# A nanobody against a bacterial GIY-YIG domain-containing protein

Let us begin with the surface that our nanobody covered. On the target, a bacterial GIY-YIG domain-containing protein, it ran across a largely hydrophobic stretch of strand and onto neighbouring helices, where charged side chains lay among nonpolar ones.

The target sequence was: MTCFVYVLGSAGKARYLTYVGWTLDVERRLAQHNNGSGARSTRGRNWILLHVEQYATRQEAMSREWHLKRDRAFRKSLVRRATAAANISAPHSGTDC

The starting nanobody was: QVQLVESGGGLVQAGGSLRLSCAASGRTSNVISMGWFRQAPGKEREFVAAIHWYGSSTYYADSVKGRFTISRDNAKNTVYLQMNSLKPEDTAVYYCAAGLLELIPKNPEYVDYWGQGTQVTVSS

In silico complex, binder last:
Amino acid sequence: MTCFVYVLGSAGKARYLTYVGWTLDVERRLAQHNNGSGARSTRGRNWILLHVEQYATRQEAMSREWHLKRDRAFRKSLVRRATAAANISAPHSGTDC
Amino acid sequence: QVQLVESGGGLVQAGGSLRLSCAASGRTSNVISMGWFRQAPGKEREFVAAIHWYGSSTYYADSVKGRFTISRDNAKNTVYLQMNSLKPEDTAVYYCAAGLLELIPKNPEYVDYWGQGTQVTVSS
């Protein structure tokens, strides 16, 4: 059995939000969050996957999810990297001018 | 550590087809995106195509849209590039690329791992 712990990001109008969860199927769960059937706190926003980890058991995934929900510094680092990547307009732009 | 191994390159006539494979091994669980870049002699490495590892999103350079198709097989940790209607201008070394965050490997600064490359030569 393969379990996943994940962090989602959403740029939003006022602030960048993150969401931490675990699942057996990342693709399906991400789609649920984006169509409003995921969680109450994720409704009404567009979400991208910032981070994923794989674990062999539900217990390991649930424990990691708990720690990630409390690790604001790590989640902020994910947001910073995602924000920097979004500011780049094209592949091989080289035009960093 | 993630290692990427490309295969499927070779010589093909213009108008022909070729399928590239890139197998990922090592600590692949955190890979969120994979894709392909290419480098022709005397030119910079350029983006070709990318795929989200946990979604349906695909991305293509304008020069290959409609001719190339990227796909994935997560059970094999492998991404494929189906290249149809090949032109001499497609001649290059093709590099597999992988990203560990939700970064589209369109920007080489955000590519975390590179393969060694496979040669594709399109003759008339």

Every structure and binding outcome here came from a predictive model, not from measurement. A script chose the replacements, and each mutant was compared with the parent sequence, meaning the best design up to that point. Residues were numbered sequentially along each chain, without an antibody scheme, and replacements were always in the binder.

## 1. W53L

We start in CDR2, where Trp53 had no stable contact with the target. With leucine there, the mutant ranked higher and became the parent sequence. Leu53 made no stable contact either, so the contacts did not explain the gain.

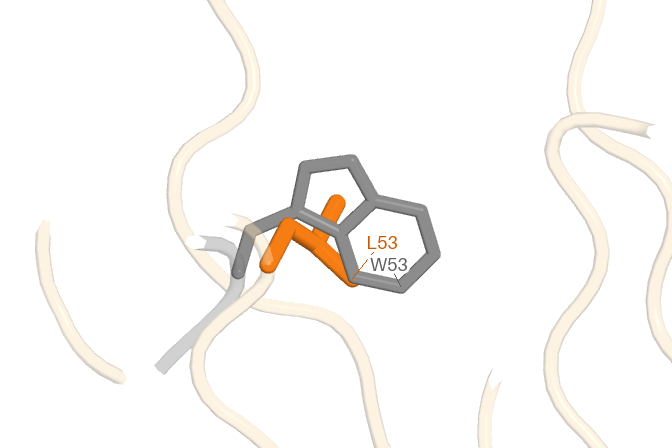
W53L, with the old side chain gray and the new one orange; target residues, blue in close-ups, were too distant to draw here. Only one of the repeated predictions is pictured each time, with dashes for its possible hydrogen bonds; the text counts only contacts that most of the models share.

## 2. G55R, S56W, Y59M and I104A

In CDR2, Gly55 and Ser56 grazed target Glu27, and Tyr59 grazed target Thr95 and Asp96. In CDR3, Ile104 rested against target Ser89. The mutant ranked about level, so the parent sequence stayed.

Arg55 reached target Leu30 and Trp56 still skimmed Glu27, while Met59 and Ala104 had no lasting partners. Gains and losses may have cancelled.

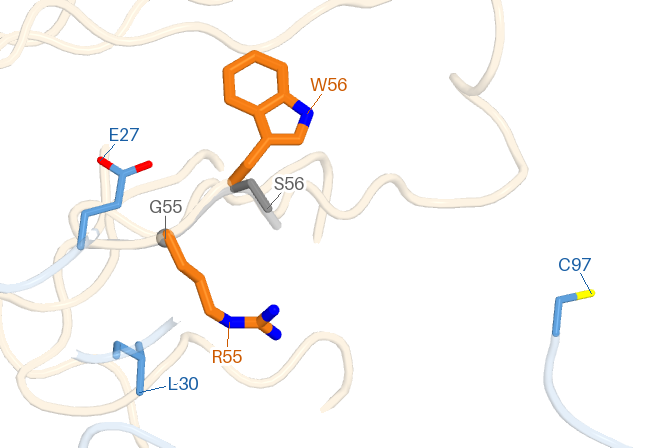
G55R and S56W beside target Glu27, Leu30 and Cys97.

## 3. Y110D

Tyr110 of CDR3 lay against Ala85 and Ile88 on a target helix. Aspartate sent the design far lower in the ranking, and the nanobody could not be placed with confidence. A short, charged side chain was probably a poor substitute for a ring covering nonpolar surface.

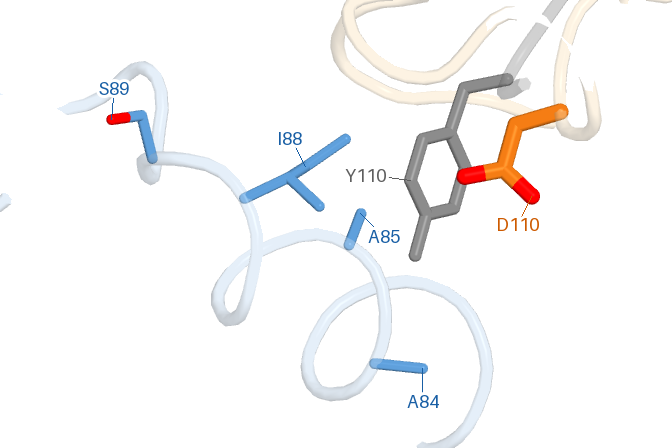
Y110D with target Ala84, Ala85, Ile88 and Ser89.

## 4. H52M

Next, methionine replaced CDR2's His52, which leaned on target Leu49. This mutant ranked lower.

Met52 held no steady contact. Binder Ile32 traded target Leu50 for Val52, and binder Glu102 gained a backbone hydrogen bond with Leu49. Those adjustments apparently did not make up for losing the histidine.

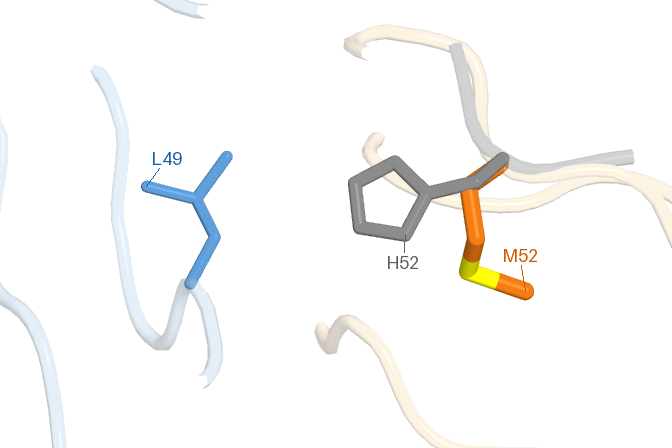
H52M next to target Leu49.

## 5. I32G

In CDR1, Ile32 sat on Leu49 and Leu50 of the target strand. The glycine mutant ranked far lower and had no reliable binding pose. Glycine removes the hydrophobic side chain and loosens the backbone, and either effect could have mattered.

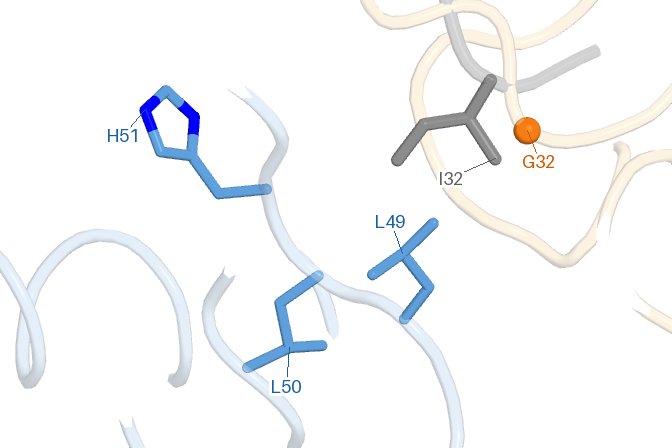
I32G with target Leu49, Leu50 and His51.

## 6. Y54H

Tyr54 of CDR2 spanned target Val26, Leu49 and Val52, linking helix and strand. Changing it to histidine lowered the rank. His54 kept Val26 and Leu49 but lost Val52, suggesting that the smaller, more polar ring covered this patch less well.

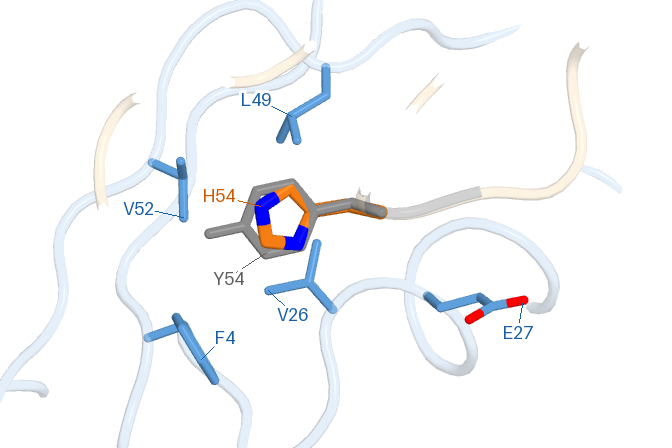
Y54H among target Phe4, Val26, Glu27, Leu49 and Val52.

## 7. S29V, I104V and Y110F

Ser29 in CDR1 touched target Gln54. In CDR3, Ile104 met target Ser89, and Tyr110 met target Ala85 and Ile88. Together the replacements ranked higher, and all three were carried forward.

Val29 added target Phe4 and Val52, Val104 kept Ser89, and Phe110 added target Ala84. Broader nonpolar contact plausibly helped, although no single replacement could be credited.

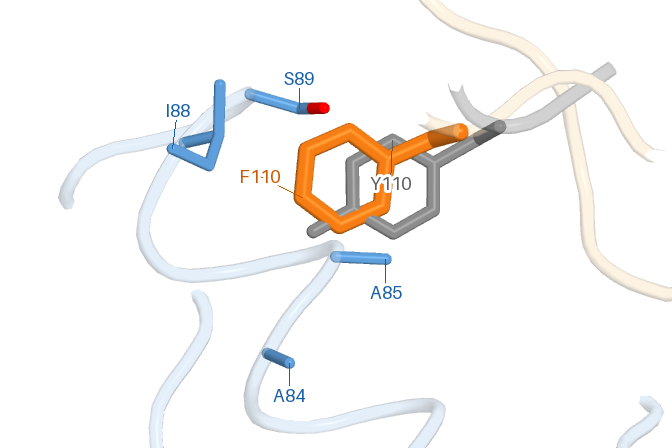
Y110F against target Ala84, Ala85, Ile88 and Ser89.

## 8. V29S, H52M and F110D

Binder Val29 now touched target Phe4, Val52 and Gln54, His52 touched target Leu49, and Phe110 covered target Ala84, Ala85 and Ile88. Replacing all three gave a far lower rank and no dependable pose. Asp110 and Met52 had each hurt alone, which made them the likeliest causes.

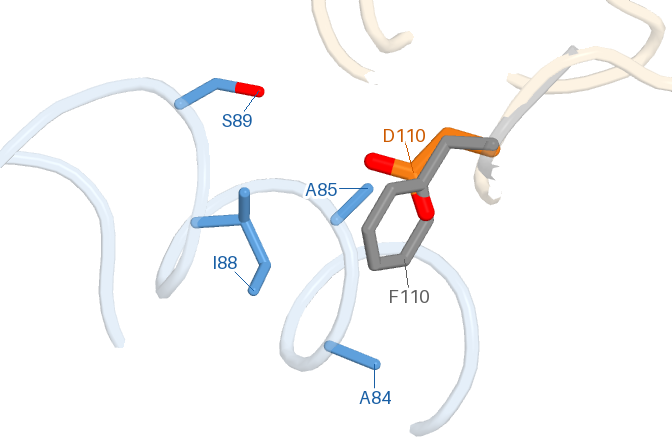
F110D, laid onto the earlier design's pose, with target Ala84, Ala85, Ile88 and Ser89.

## 9. N107R

Asn107 in CDR3 only brushed target Ile88. With arginine, the rank was essentially unchanged, and the parent sequence was retained. Arg107 lay more fully against Ile88, but that closer contact seemed to bring no net benefit.

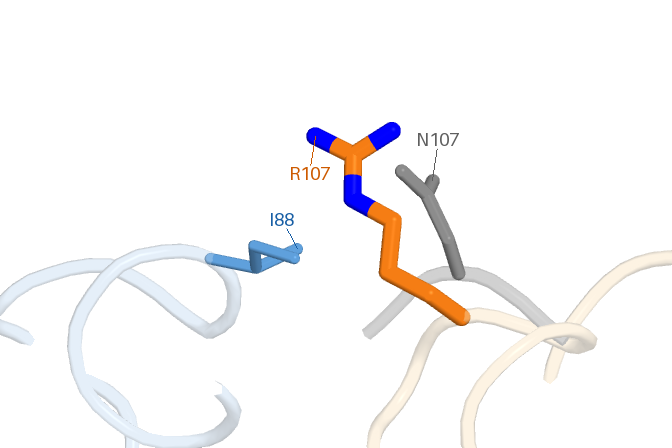
N107R beside target Ile88.

## 10. V29S, N107R and F110D

Here the old binder residues were Val29, on target Phe4, Val52 and Gln54; Asn107, just reaching target Ile88; and Phe110, on target Ala84, Ala85 and Ile88. The mutant ranked far lower, with its placement uncertain. Suspicion again fell on aspartate facing the nonpolar helix, though this combination did not isolate it.

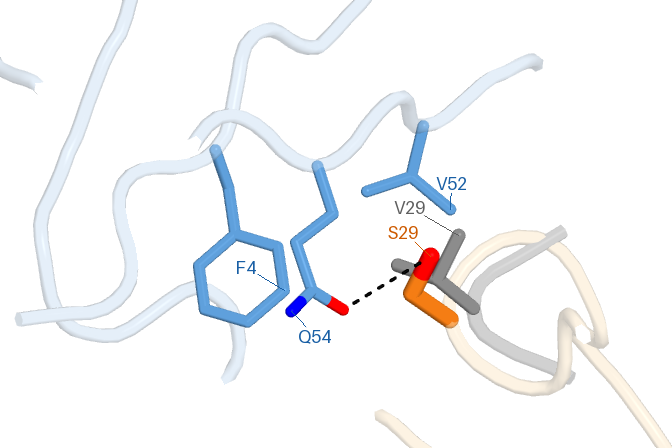
V29S with target Phe4, Val52 and Gln54.

## 11. V29S, N30S, S33I and G99I

In CDR1, Val29 contacted target Phe4, Val52 and Gln54, while Asn30 grazed Val52. Neither Ser33 of CDR1 nor Gly99 of CDR3 had a steady target partner. This mutant ranked far higher and became the parent sequence.

Ser29 kept Phe4 and Gln54 and hydrogen-bonded to the latter, which valine's side chain cannot do. Ser30 still grazed Val52, Ile33 had no stable contact, and Ile99 brushed target Arg81. Elsewhere, binder Ile32 exchanged target Leu50 for Val52, Tyr54 reached target Glu27, and Glu102 formed a backbone-to-backbone hydrogen bond with target Leu49. The loops may have settled better as a whole, but the credit belonged to the four replacements jointly.

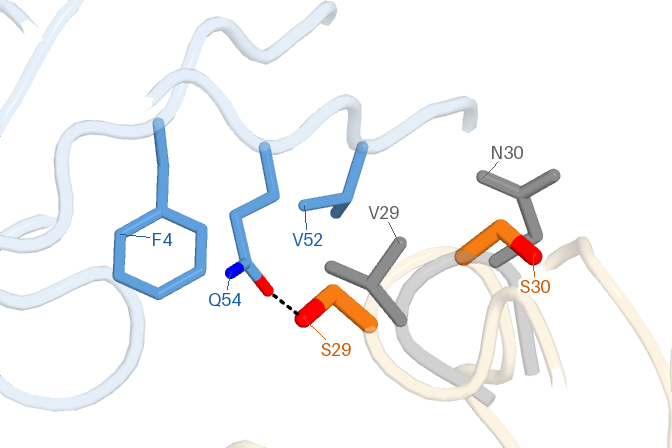
V29S and N30S near target Phe4, Val52 and Gln54.

## 12. H52N, Y54F, L101T and F110W

In CDR2, His52 lightly touched target Leu30 and Leu49, and Tyr54 covered target Val26, Glu27, Leu49 and Val52. In CDR3, Leu101 met target Leu50, Arg81 and Ala82, while Phe110 covered target Ala84, Ala85 and Ile88 and hydrogen-bonded through its backbone to Arg81.

The combination ranked far lower, and no convincing complex emerged. Threonine may have offered too little hydrophobic surface, or tryptophan too much bulk, but the four effects could not be separated.

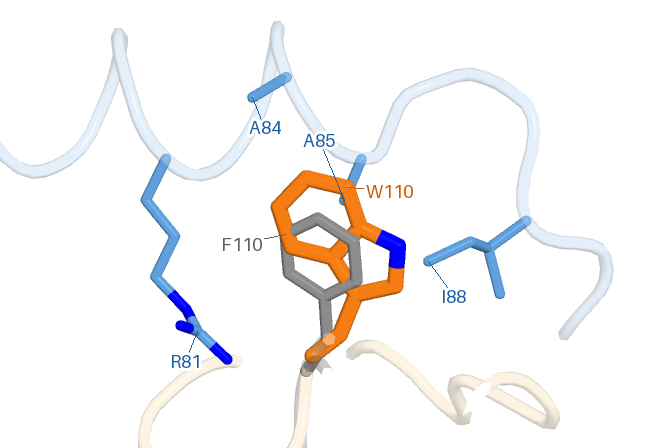
F110W with target Arg81, Ala84, Ala85 and Ile88.

## 13. L101D

Now consider binder Leu101 alone, lodged between the target's strand at Leu50 and its helix at Arg81 and Ala82. The aspartate mutant ranked far lower and lacked a trustworthy pose. Even with arginine nearby, burying a carboxylate in place of leucine probably cost more than any charge attraction returned.

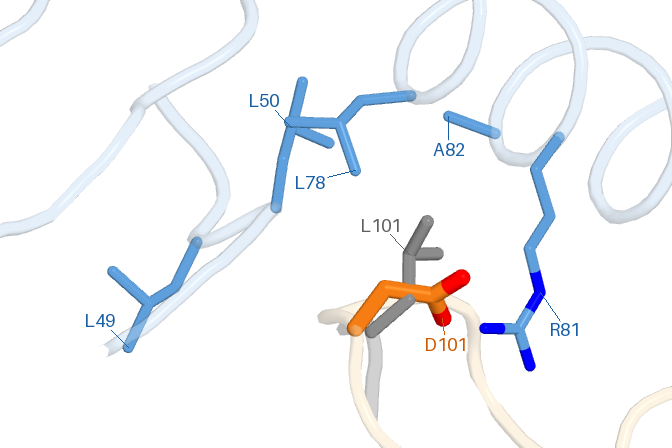
L101D, laid onto the earlier design's pose, with target Leu49, Leu50, Leu78, Arg81 and Ala82.

## 14. N107R

This replacement returned in the newer parent sequence, where binder Asn107 already rested on target Ile88. This time it ranked lower. Arg107 kept that contact, but binder Val104 lost its backbone hydrogen bond to target Ser89. The longer side chain may have disturbed the loop in this setting.

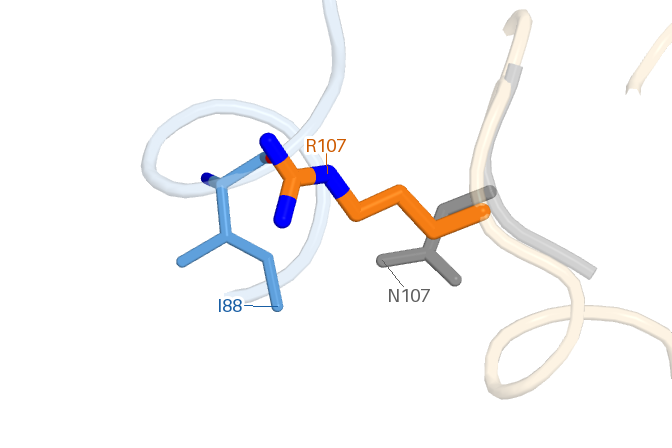
N107R with target Ile88.

## 15. Y54G

Glycine removed the ring of binder Tyr54, which had covered target Val26, Glu27, Leu49 and Val52. The rank fell far lower, and the model found no clear placement. Taken with the milder loss from histidine, this suggested that the patch needed a large side chain.

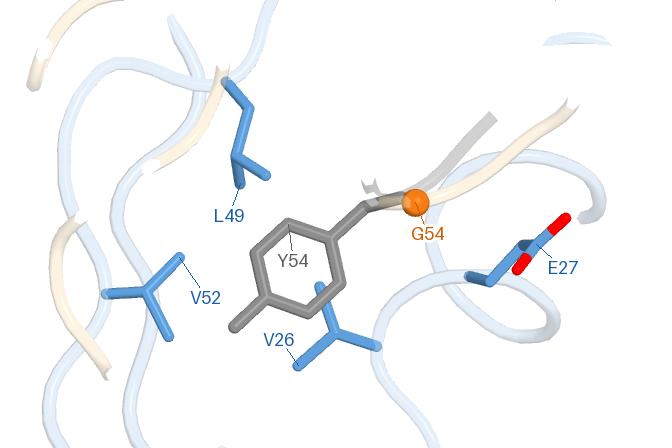
Y54G, laid onto the earlier design's pose, with target Val26, Glu27, Leu49 and Val52.

## 16. S30N, L101G, V104I and F110D

Binder Ser30 skimmed target Val52, and Val104's backbone bonded to target Ser89. Leu101 sat against target Leu50, Arg81 and Ala82, and Phe110 lay along the target helix from Arg81 to Ile88. A far lower rank followed, without a credible pose. Losing both hydrophobic side chains, at 101 and 110, was the likely reason.

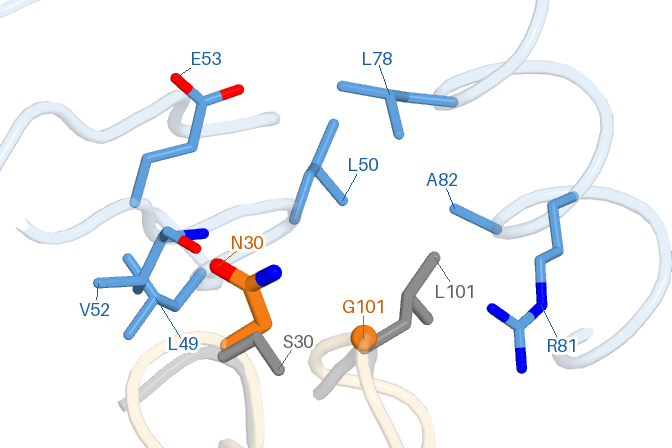
L101G and S30N with target residues including Leu50, Val52, Arg81 and Ala82.

## 17. S29L, S30W and D112Q

Binder Ser29 touched target Phe4 and hydrogen-bonded to target Gln54, Ser30 grazed target Val52, and Asp112 of CDR3 formed a salt bridge with target Arg81. The mutant ranked far lower, leaving its pose unresolved. Neutral glutamine could not preserve the charge pair, and the larger residues may have crowded CDR1; either might have been responsible.

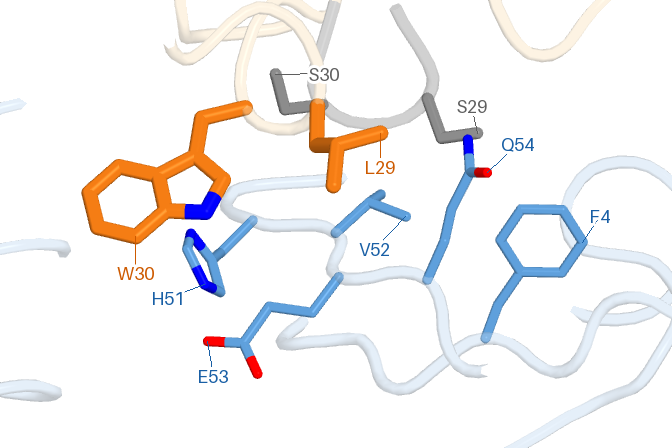
S29L and S30W near target Phe4, His51, Val52, Glu53 and Gln54.

## 18. Y54I, E102S and D112R

Binder Tyr54 covered target Val26, Glu27, Leu49 and Val52. In CDR3, Glu102 lay against target Ile48 and Leu49, hydrogen-bonding to the latter's backbone, and Asp112 paired with target Arg81.

This design ranked far lower and could not be positioned reliably. Possible causes included the missing ring, serine's shorter reach and repulsion between the arginines.

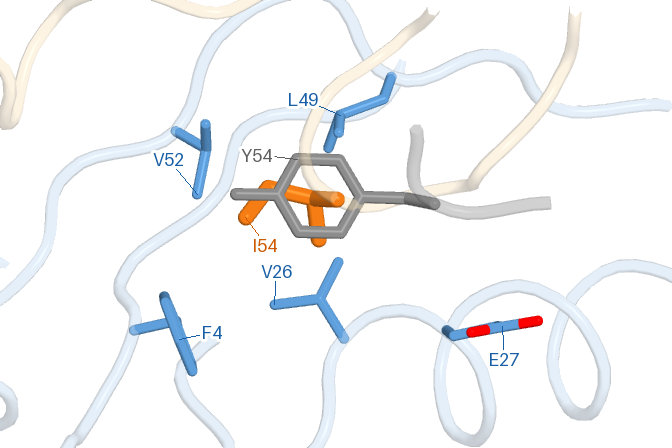
Y54I among target Phe4, Val26, Glu27, Leu49 and Val52.

## What this target wanted from a binder

The best design was mutant 11, which ranked far higher than the start and had a confidently predicted interface. It carried N30S, S33I, W53L, G99I, I104V and Y110F, with position 29 back at serine.

Its sequence was: QVQLVESGGGLVQAGGSLRLSCAASGRTSSVIIMGWFRQAPGKEREFVAAIHLYGSSTYYADSVKGRFTISRDNAKNTVYLQMNSLKPEDTAVYYCAAILLELVPKNPEFVDYWGQGTQVTVSS

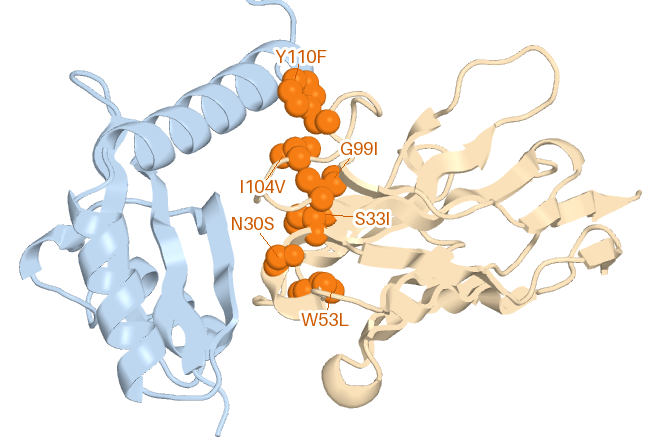
The final complex, with the target pale blue, the binder pale orange and side chains that differ from the start as orange spheres.

The predictions favored hydrophobic or aromatic side chains at four binder positions: Ile32 on the target strand, Tyr54 and Leu101 each bridging strand and helix, and Phe110 on the helical face of target Ala84, Ala85 and Ile88. They also preferred histidine to methionine at 52, and leucine to tryptophan at 53.

Around that core, the favored design paired binder Ser29 with target Gln54, Glu102 with the backbone of target Leu49, and Val104's backbone with target Ser89. Salt bridges joined framework Arg72 to target Glu27 and binder Asp112 to target Arg81. None of these binder positions was changed alone, so their individual worth remained uncertain.

For predicted binding, the things to avoid were aspartate at 101 or 110, glycine at 32 or 54 and, less severely, histidine at 54. Arginine at 107 was neutral at best. Above all, the predictions favored keeping the target's nonpolar surface covered.